# Side-chain requirements of a minibinder against a bacteriophage protein

The target is a bacteriophage protein.

Target sequence: MPSLQAYTYRMPAGFAGDLQRAEVATVETQQIDSSAPPTAFGVAVKLVSGKVQPINSGSDTAAAVYGVNLRAYPIQTNGSDPLGTSTPPVAGLTDILKRGYVNVQLNGATAAAKGGTVYVRVANASAGKPIGGFEAAADGANTVAMPASWYFTGPADAYSITEIAINI

Starting minibinder: HHYYDYYVKRIIRKAKFLLEKMGEEEFKDFVRNMVNYLAGNRDFLRYLLRVISAREYKDEKERRMYNFMKEKIREELQ

Co-folded model of the target and the binder:
């Protein structure tokens, strides 16, 4: 009964933080703020005193978003990622996408559509809607709309992974 | 994977930063963490090993530190 193999061969978009279309990416290496490090790849991040923190405050604005933190290494060629390697380091260096395309996890049930506005959650986390994550619909003061140069490039896959363009 | 060269470039850039701006222990920690993350991507580890083995290094410190990286990758590939 090989039903799960079909899902593996219909490649998910990847994992959150997986850089897409690397030939057009602008990437910066930055120091992690170990007092408030990102806890997931592919989330909105800010610089605080020159170090990287995730978006983590209801007072964070769209202008505070410095970029999206990237996985440092390619996933396996079959689209899987080893267990236990999916969390970012809490100190040292991280790569931040400033311009280009990246896979992110889509918060919530509202479908992403090509060209849709990207919202970043800044407050009131809930199941499936962590702060610093990306959403396809506004949620009042709990989200901030990114500029039009941020947009979804299509719908999410079966694992809620979708590609966004940033500053394109 | 058609973007392996991108990740190799990023790894080398970070390794160079660590050697120039931090220290040997930070470099070694980076290598250990890198190999741990890449344990499930043997194709990329082989590719990285080939690339760093073909490079010329500017001085003995750089050669010794990249030899450490090569040895850790080889250990994982065994």

All structures and binding outcomes here are computed predictions, with no affinity measurements behind them.

## 1. Leu38→Tyr/Tyr66→Phe

Binder Leu38, in helix 2, rests against target Tyr73, while Tyr66 in helix 4 makes no lasting contact. The variant scores below the starting design and cannot be placed reliably on the target. A larger ring at position 38 may crowd Tyr73, although the edits are not tested separately.

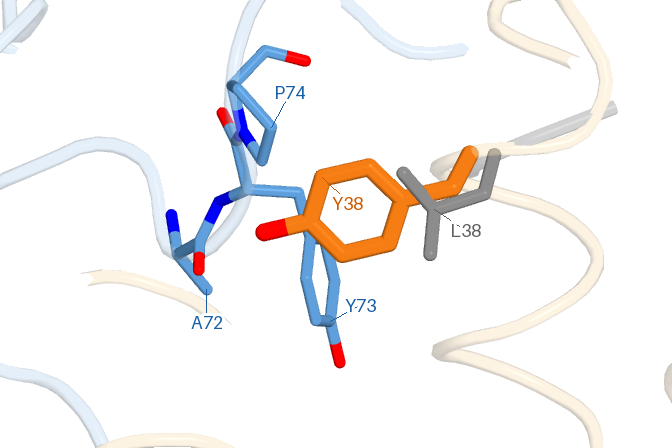
Leu38→Tyr overlaid on the earlier pose, with the old side chain gray, the new one orange, and target Ala72, Tyr73 and Pro74 blue. Only one of the repeated predictions is pictured each time, with dashes for its possible hydrogen bonds; the text goes by what most predictions agree on, which may be fewer bonds.

## 2. Tyr3→Pro/Asp43→Glu

Tyr3, in the binder's opening loop, lies against target Pro74; Asp43 in helix 3 has no steady partner. The pair is computed to be unfavorable. No dependable pose emerges, perhaps because proline cannot cover Pro74 as an aromatic ring does.

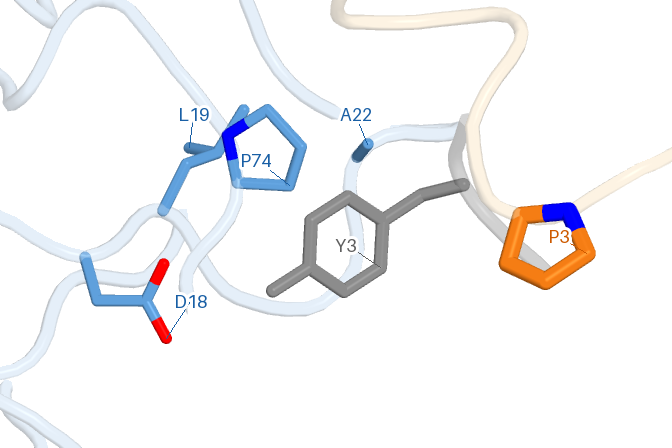
Tyr3→Pro overlaid on the earlier pose, with target Leu19, Ala22 and Pro74.

## 3. Asn41→His

The binder's loop residue Asn41 hydrogen-bonds to the backbone of target Pro74 and touches Gln76. Histidine here is expected to hurt. The binding geometry becomes uncertain, suggesting that the bulkier ring cannot reproduce the amide's backbone bond.

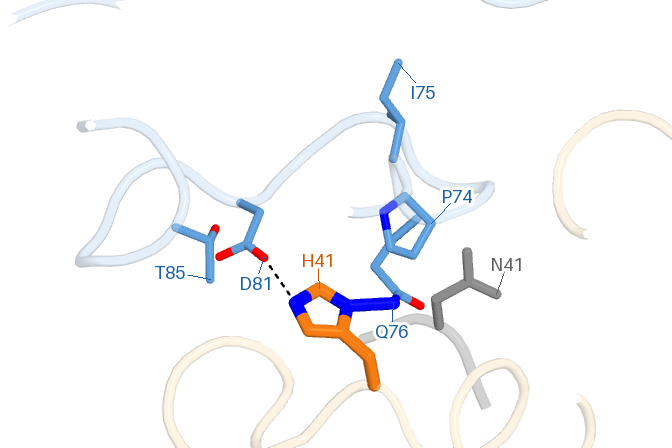
Asn41→His beside target Pro74, Ile75 and Gln76.

## 4. Tyr3→Trp

This edit enlarges the binder ring that lies on target Pro74. It scores below the starting design, with no well-defined complex. Aromatic character alone appears insufficient, so tyrosine's size or hydroxyl may matter.

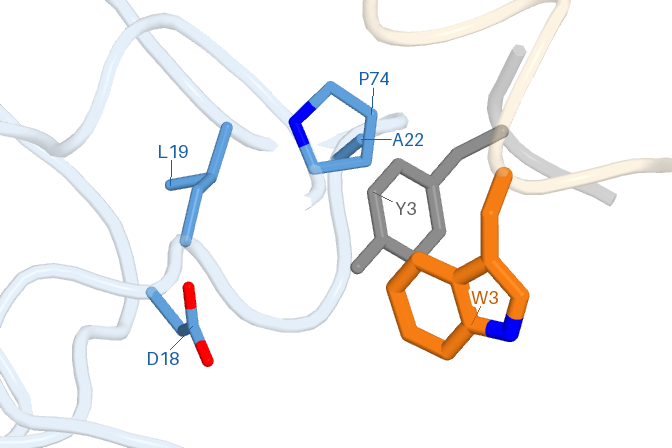
Tyr3→Trp with target Asp18, Leu19, Ala22 and Pro74.

## 5. His1→Met/Tyr7→Arg

Binder His1 has no stable contact, whereas Tyr7 in helix 1 spans target Ala72, Tyr73 and Pro74. Together the edits are computed to be unfavorable, and the pose is unresolved. A flexible, charged arginine is plausibly a poor substitute for a broad ring on this largely nonpolar patch.

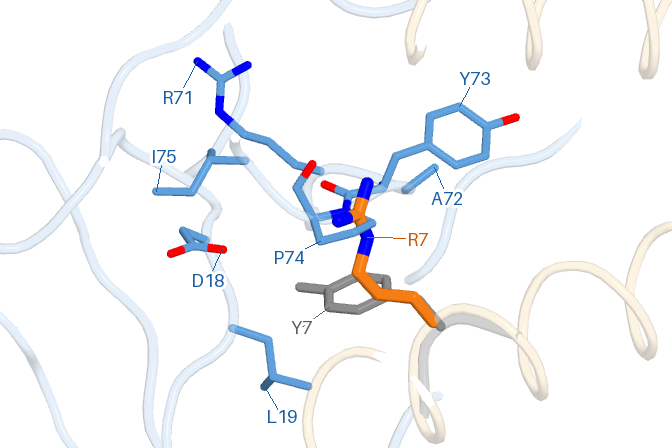
Tyr7→Arg overlaid on the earlier pose, with target Ala72, Tyr73 and Pro74.

## 6. Tyr7→Met/Arg10→Met

Binder Tyr7 now changes together with Arg10, which touches target Val27, hydrogen-bonds to Thr29 and forms a salt bridge with Asp95. The variant scores below the starting design and finds no convincing placement. Methionine supplies neither a ring nor a charge, and either loss could be responsible.

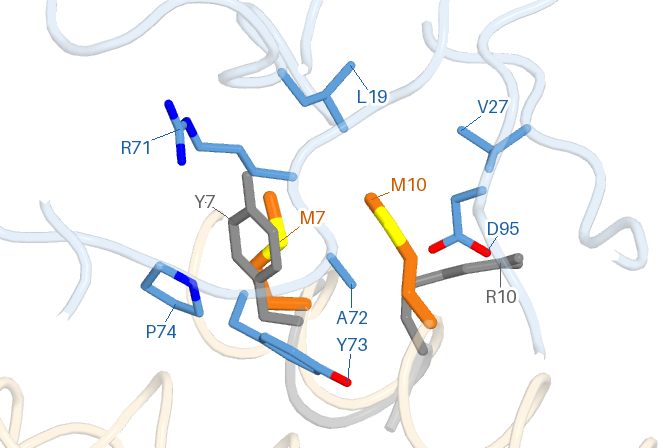
Tyr7→Met/Arg10→Met with target Val27, Tyr73, Pro74 and Asp95.

## 7. Leu38→Asn/Arg55→Lys

Binder Leu38 contacts target Tyr73, and the binder's loop residue Arg55 has no regular partner. This variant scores above the starting design and becomes the best design so far, carrying both edits forward.

Asn38 still meets Tyr73, and Lys55 remains unengaged. Binder Tyr3 and Arg13 gain hydrogen bonds to the target backbone at Ile75 and Val27, respectively. Given the earlier result with tyrosine, a compact side chain at position 38 may let the binder settle better, though a contribution from Lys55 cannot be excluded.

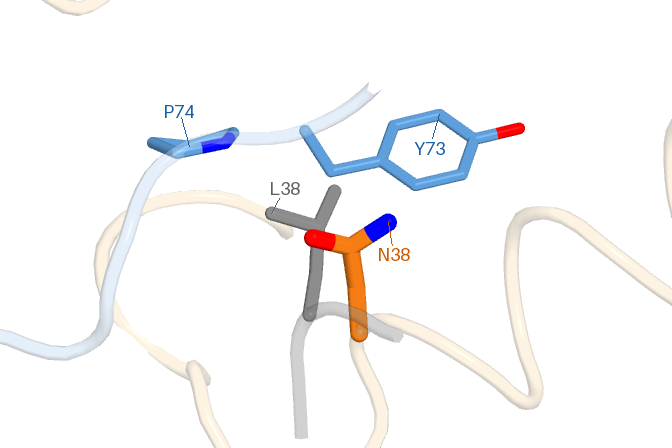
Leu38→Asn beside target Tyr73 and Pro74.

## 8. Arg10→Lys/Ile11→Glu

In the best design so far, binder Arg10 lies against target Leu70, hydrogen-bonds to the Arg71 backbone and pairs with Asp95. Its neighbor Ile11 touches target Tyr73. Replacing both is expected to hurt severely, and no reliable pose remains. Lysine offers fewer hydrogen-bond geometries than arginine, while glutamate may bury a charge against the ring.

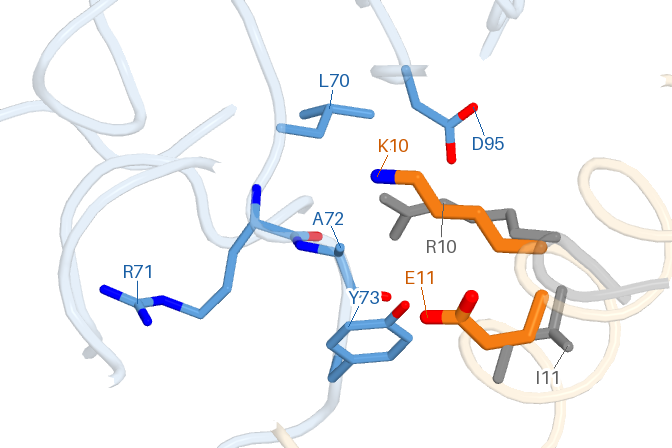
Arg10→Lys/Ile11→Glu overlaid on the earlier pose, with target Leu70, Arg71, Tyr73 and Asp95.

## 9. Ile11→Lys/Leu18→Ile

Ile11 and Leu18, on binder helix 1, contact target Tyr73 and Leu93, respectively. The variant scores far below the best design so far, and its placement is uncertain. Both charges tried at position 11 accompany large losses, suggesting a nonpolar preference, although each comes with a second edit.

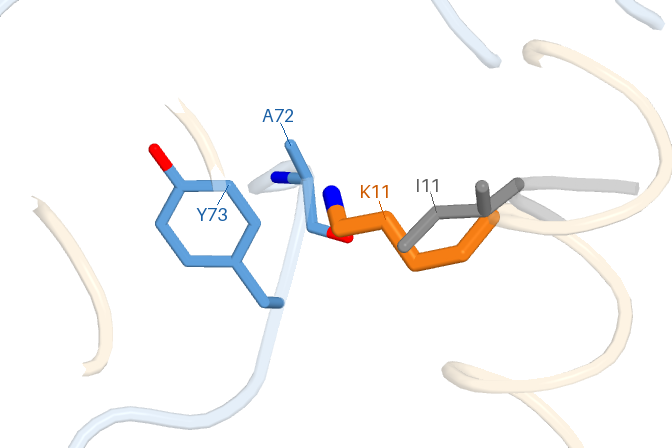
Ile11→Lys beside target Ala72 and Tyr73.

## 10. Tyr6→Asn

Tyr6, in binder helix 1, leans on target Leu19 and Ala22. The edit is computed to be strongly favorable and is kept. Asn6 only grazes those residues, while binder Lys14 gains contacts with target Thr29 and Asp95. The large ring may have been propping the helix away from a better fit: a residue in contact is not necessarily a useful one.

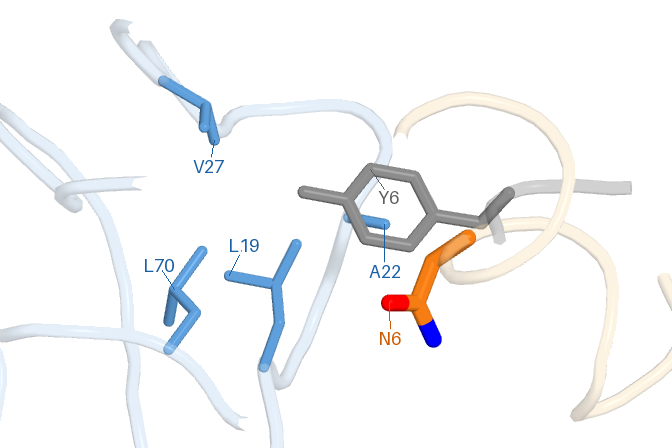
Tyr6→Asn with target Leu19, Ala22, Val27 and Leu70.

## 11. Ile11→Val/Leu18→Ala

Both edits shorten nonpolar binder side chains, the first facing target Tyr73 and the second Leu93. The variant scores above the best design so far and replaces it.

Val11 retains Tyr73, whereas Ala18 scarcely reaches Leu93. Binder Met22 now meets target Gln31 and Leu93, and binder Asn41 recovers its bond to the target's Pro74 backbone, although binder Lys14 loses target Thr29. Less bulk may allow closer seating of helix 1, but neither edit can be credited alone.

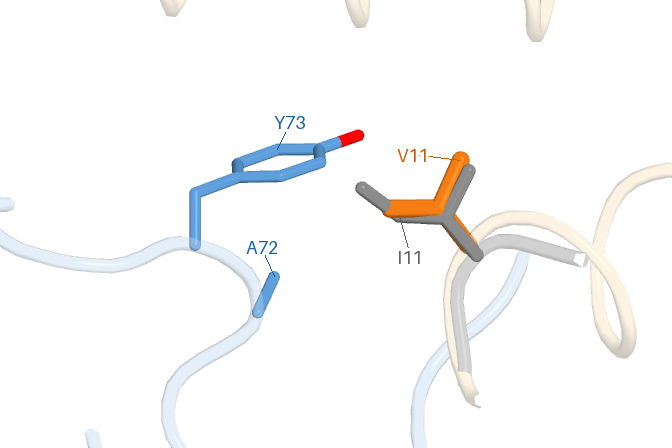
Ile11→Val beside target Ala72 and Tyr73.

## 12. Arg50→Glu

This edit reverses a charge in binder helix 3, at a position without lasting target contact. The variant scores about level with the best design so far and is not kept. Glu50 is equally unengaged, which probably explains the indifference.

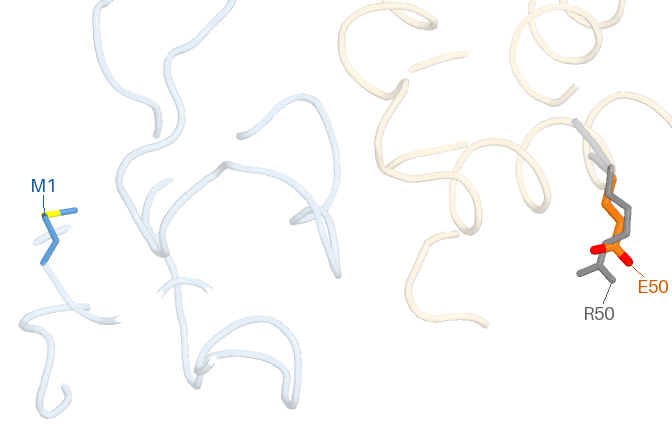
Arg50→Glu with target Met1.

## 13. Ala39→Arg/Asp43→Glu

Neither Ala39, in a binder loop, nor Asp43, in helix 3, consistently touches the target. The pair is computed to be roughly neutral and is set aside. Arg39 finds no partner, Glu43 brushes target Thr77, and binder Val11, Met34 and Asn38 lose contact with target Tyr73. The contacts do not explain why the outcome holds steady.

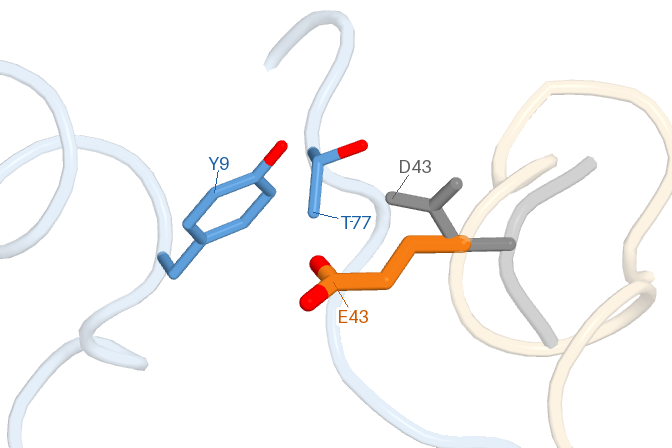
Asp43→Glu with target Tyr9 and Thr77.

## 14. Phe17→Tyr

Phe17, in binder helix 1, covers target Thr29 and Leu93. Adding a hydroxyl is expected to make little difference, and phenylalanine stays. Tyr17 keeps both partners, suggesting that the shared ring is what counts. Binder Val11 and Phe44 lose target Tyr73 without evident cost.

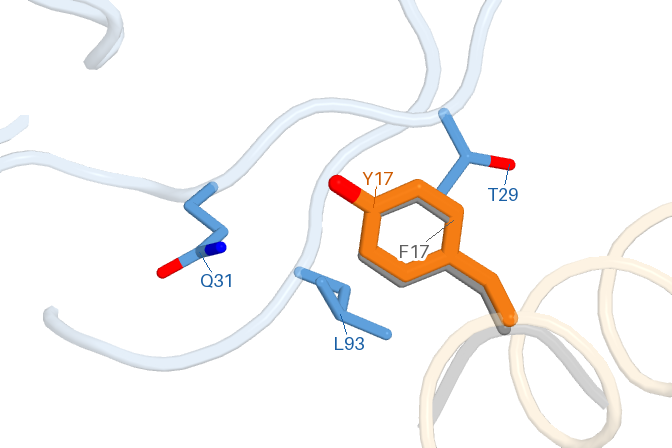
Phe17→Tyr with target Thr29, Gln31 and Leu93.

## 15. His2→Leu/Arg10→Lys

Binder His2 has no steady partner, while Arg10 engages target Leu70, the Arg71 backbone and Asp95. The variant scores far below the best design so far.

Leu2 remains free. Lys10 preserves the packing and backbone bond but lacks the Asp95 salt bridge, and binder Val11 and Phe44 lose target Tyr73. Because those last losses are tolerated in variant 14, the missing bridge is the likelier cause, though the lysine edit is not isolated.

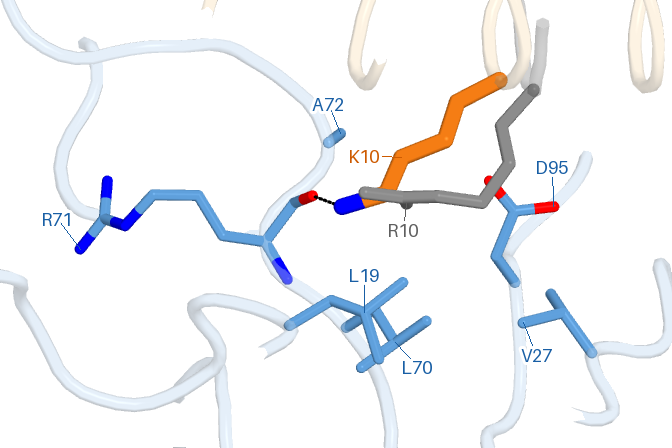
Arg10→Lys with target Leu70, Arg71 and Asp95.

## 16. Arg10→Ala/Ala18→Val

These edits truncate the binder arginine paired with target Asp95 and enlarge the alanine that skims target Leu93. The combination is computed to be strongly unfavorable.

Ala10 and Val18 hardly reach those partners, and the binder shifts. Its Asn6 gains a bond to the target's Leu19 backbone and its Asn41 meets Ile75, but its Val11, Met22 and Gly40 lose target Tyr73, Leu93 and Gln76, respectively. Removing arginine probably releases an anchor, although valine may also contribute.

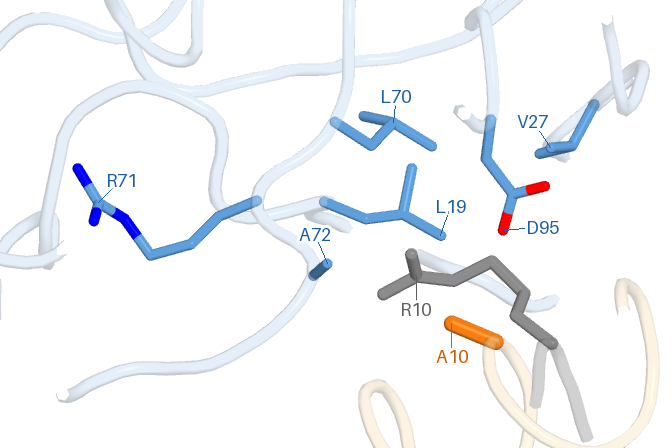
Arg10→Ala with target Leu19, Leu70, Arg71 and Asp95.

## The resulting design and the target's preferences

The best design overall is variant 11, which carries Tyr6→Asn/Ile11→Val/Leu18→Ala/Leu38→Asn/Arg55→Lys. It scores far above the starting design, and its interface is predicted with confidence.

Final sequence: HHYYDNYVKRVIRKAKFALEKMGEEEFKDFVRNMVNYNAGNRDFLRYLLRVISAKEYKDEKERRMYNFMKEKIREELQ

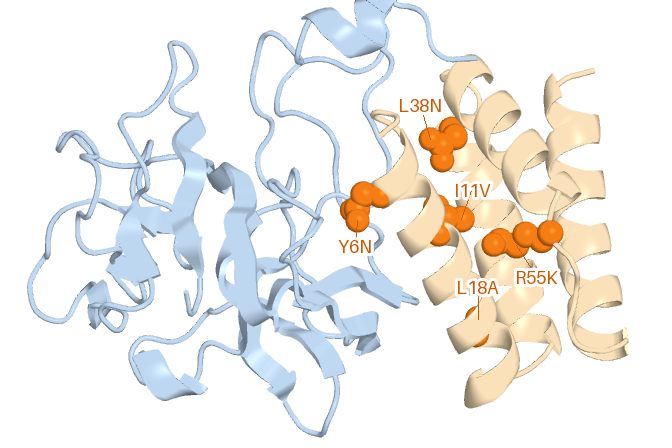
The final complex, with the target pale blue, the binder pale orange and side chains that differ from the start as orange spheres.

The predictions favor arginine at binder position 10, where its flat guanidinium group can reach both target Asp95 and the Arg71 backbone. Every variant replacing it scores lower, though each includes another edit. Binder Lys14 also pairs with Asp95, while Met22 and an aromatic ring at position 17, either phenylalanine or tyrosine, cover target Leu93.

Around target Tyr73 and Pro74, the modelled binder presents Tyr3, Tyr4, Tyr7, Met34, Tyr37 and Phe44, with tyrosine favored over the alternatives tried at positions 3 and 7. Its Gly40 and Asn41 add hydrogen bonds along the same target loop.

Between these anchors, the predictions favor compact binder side chains: asparagine at 6 and 38, valine at 11 and alanine at 18, with only the gain at position 6 shown by a single edit. They argue against a large ring at 6 or 38, a charge at 11 and histidine at 41, and show little to gain from the peripheral edits tried at 39, 43 and 50.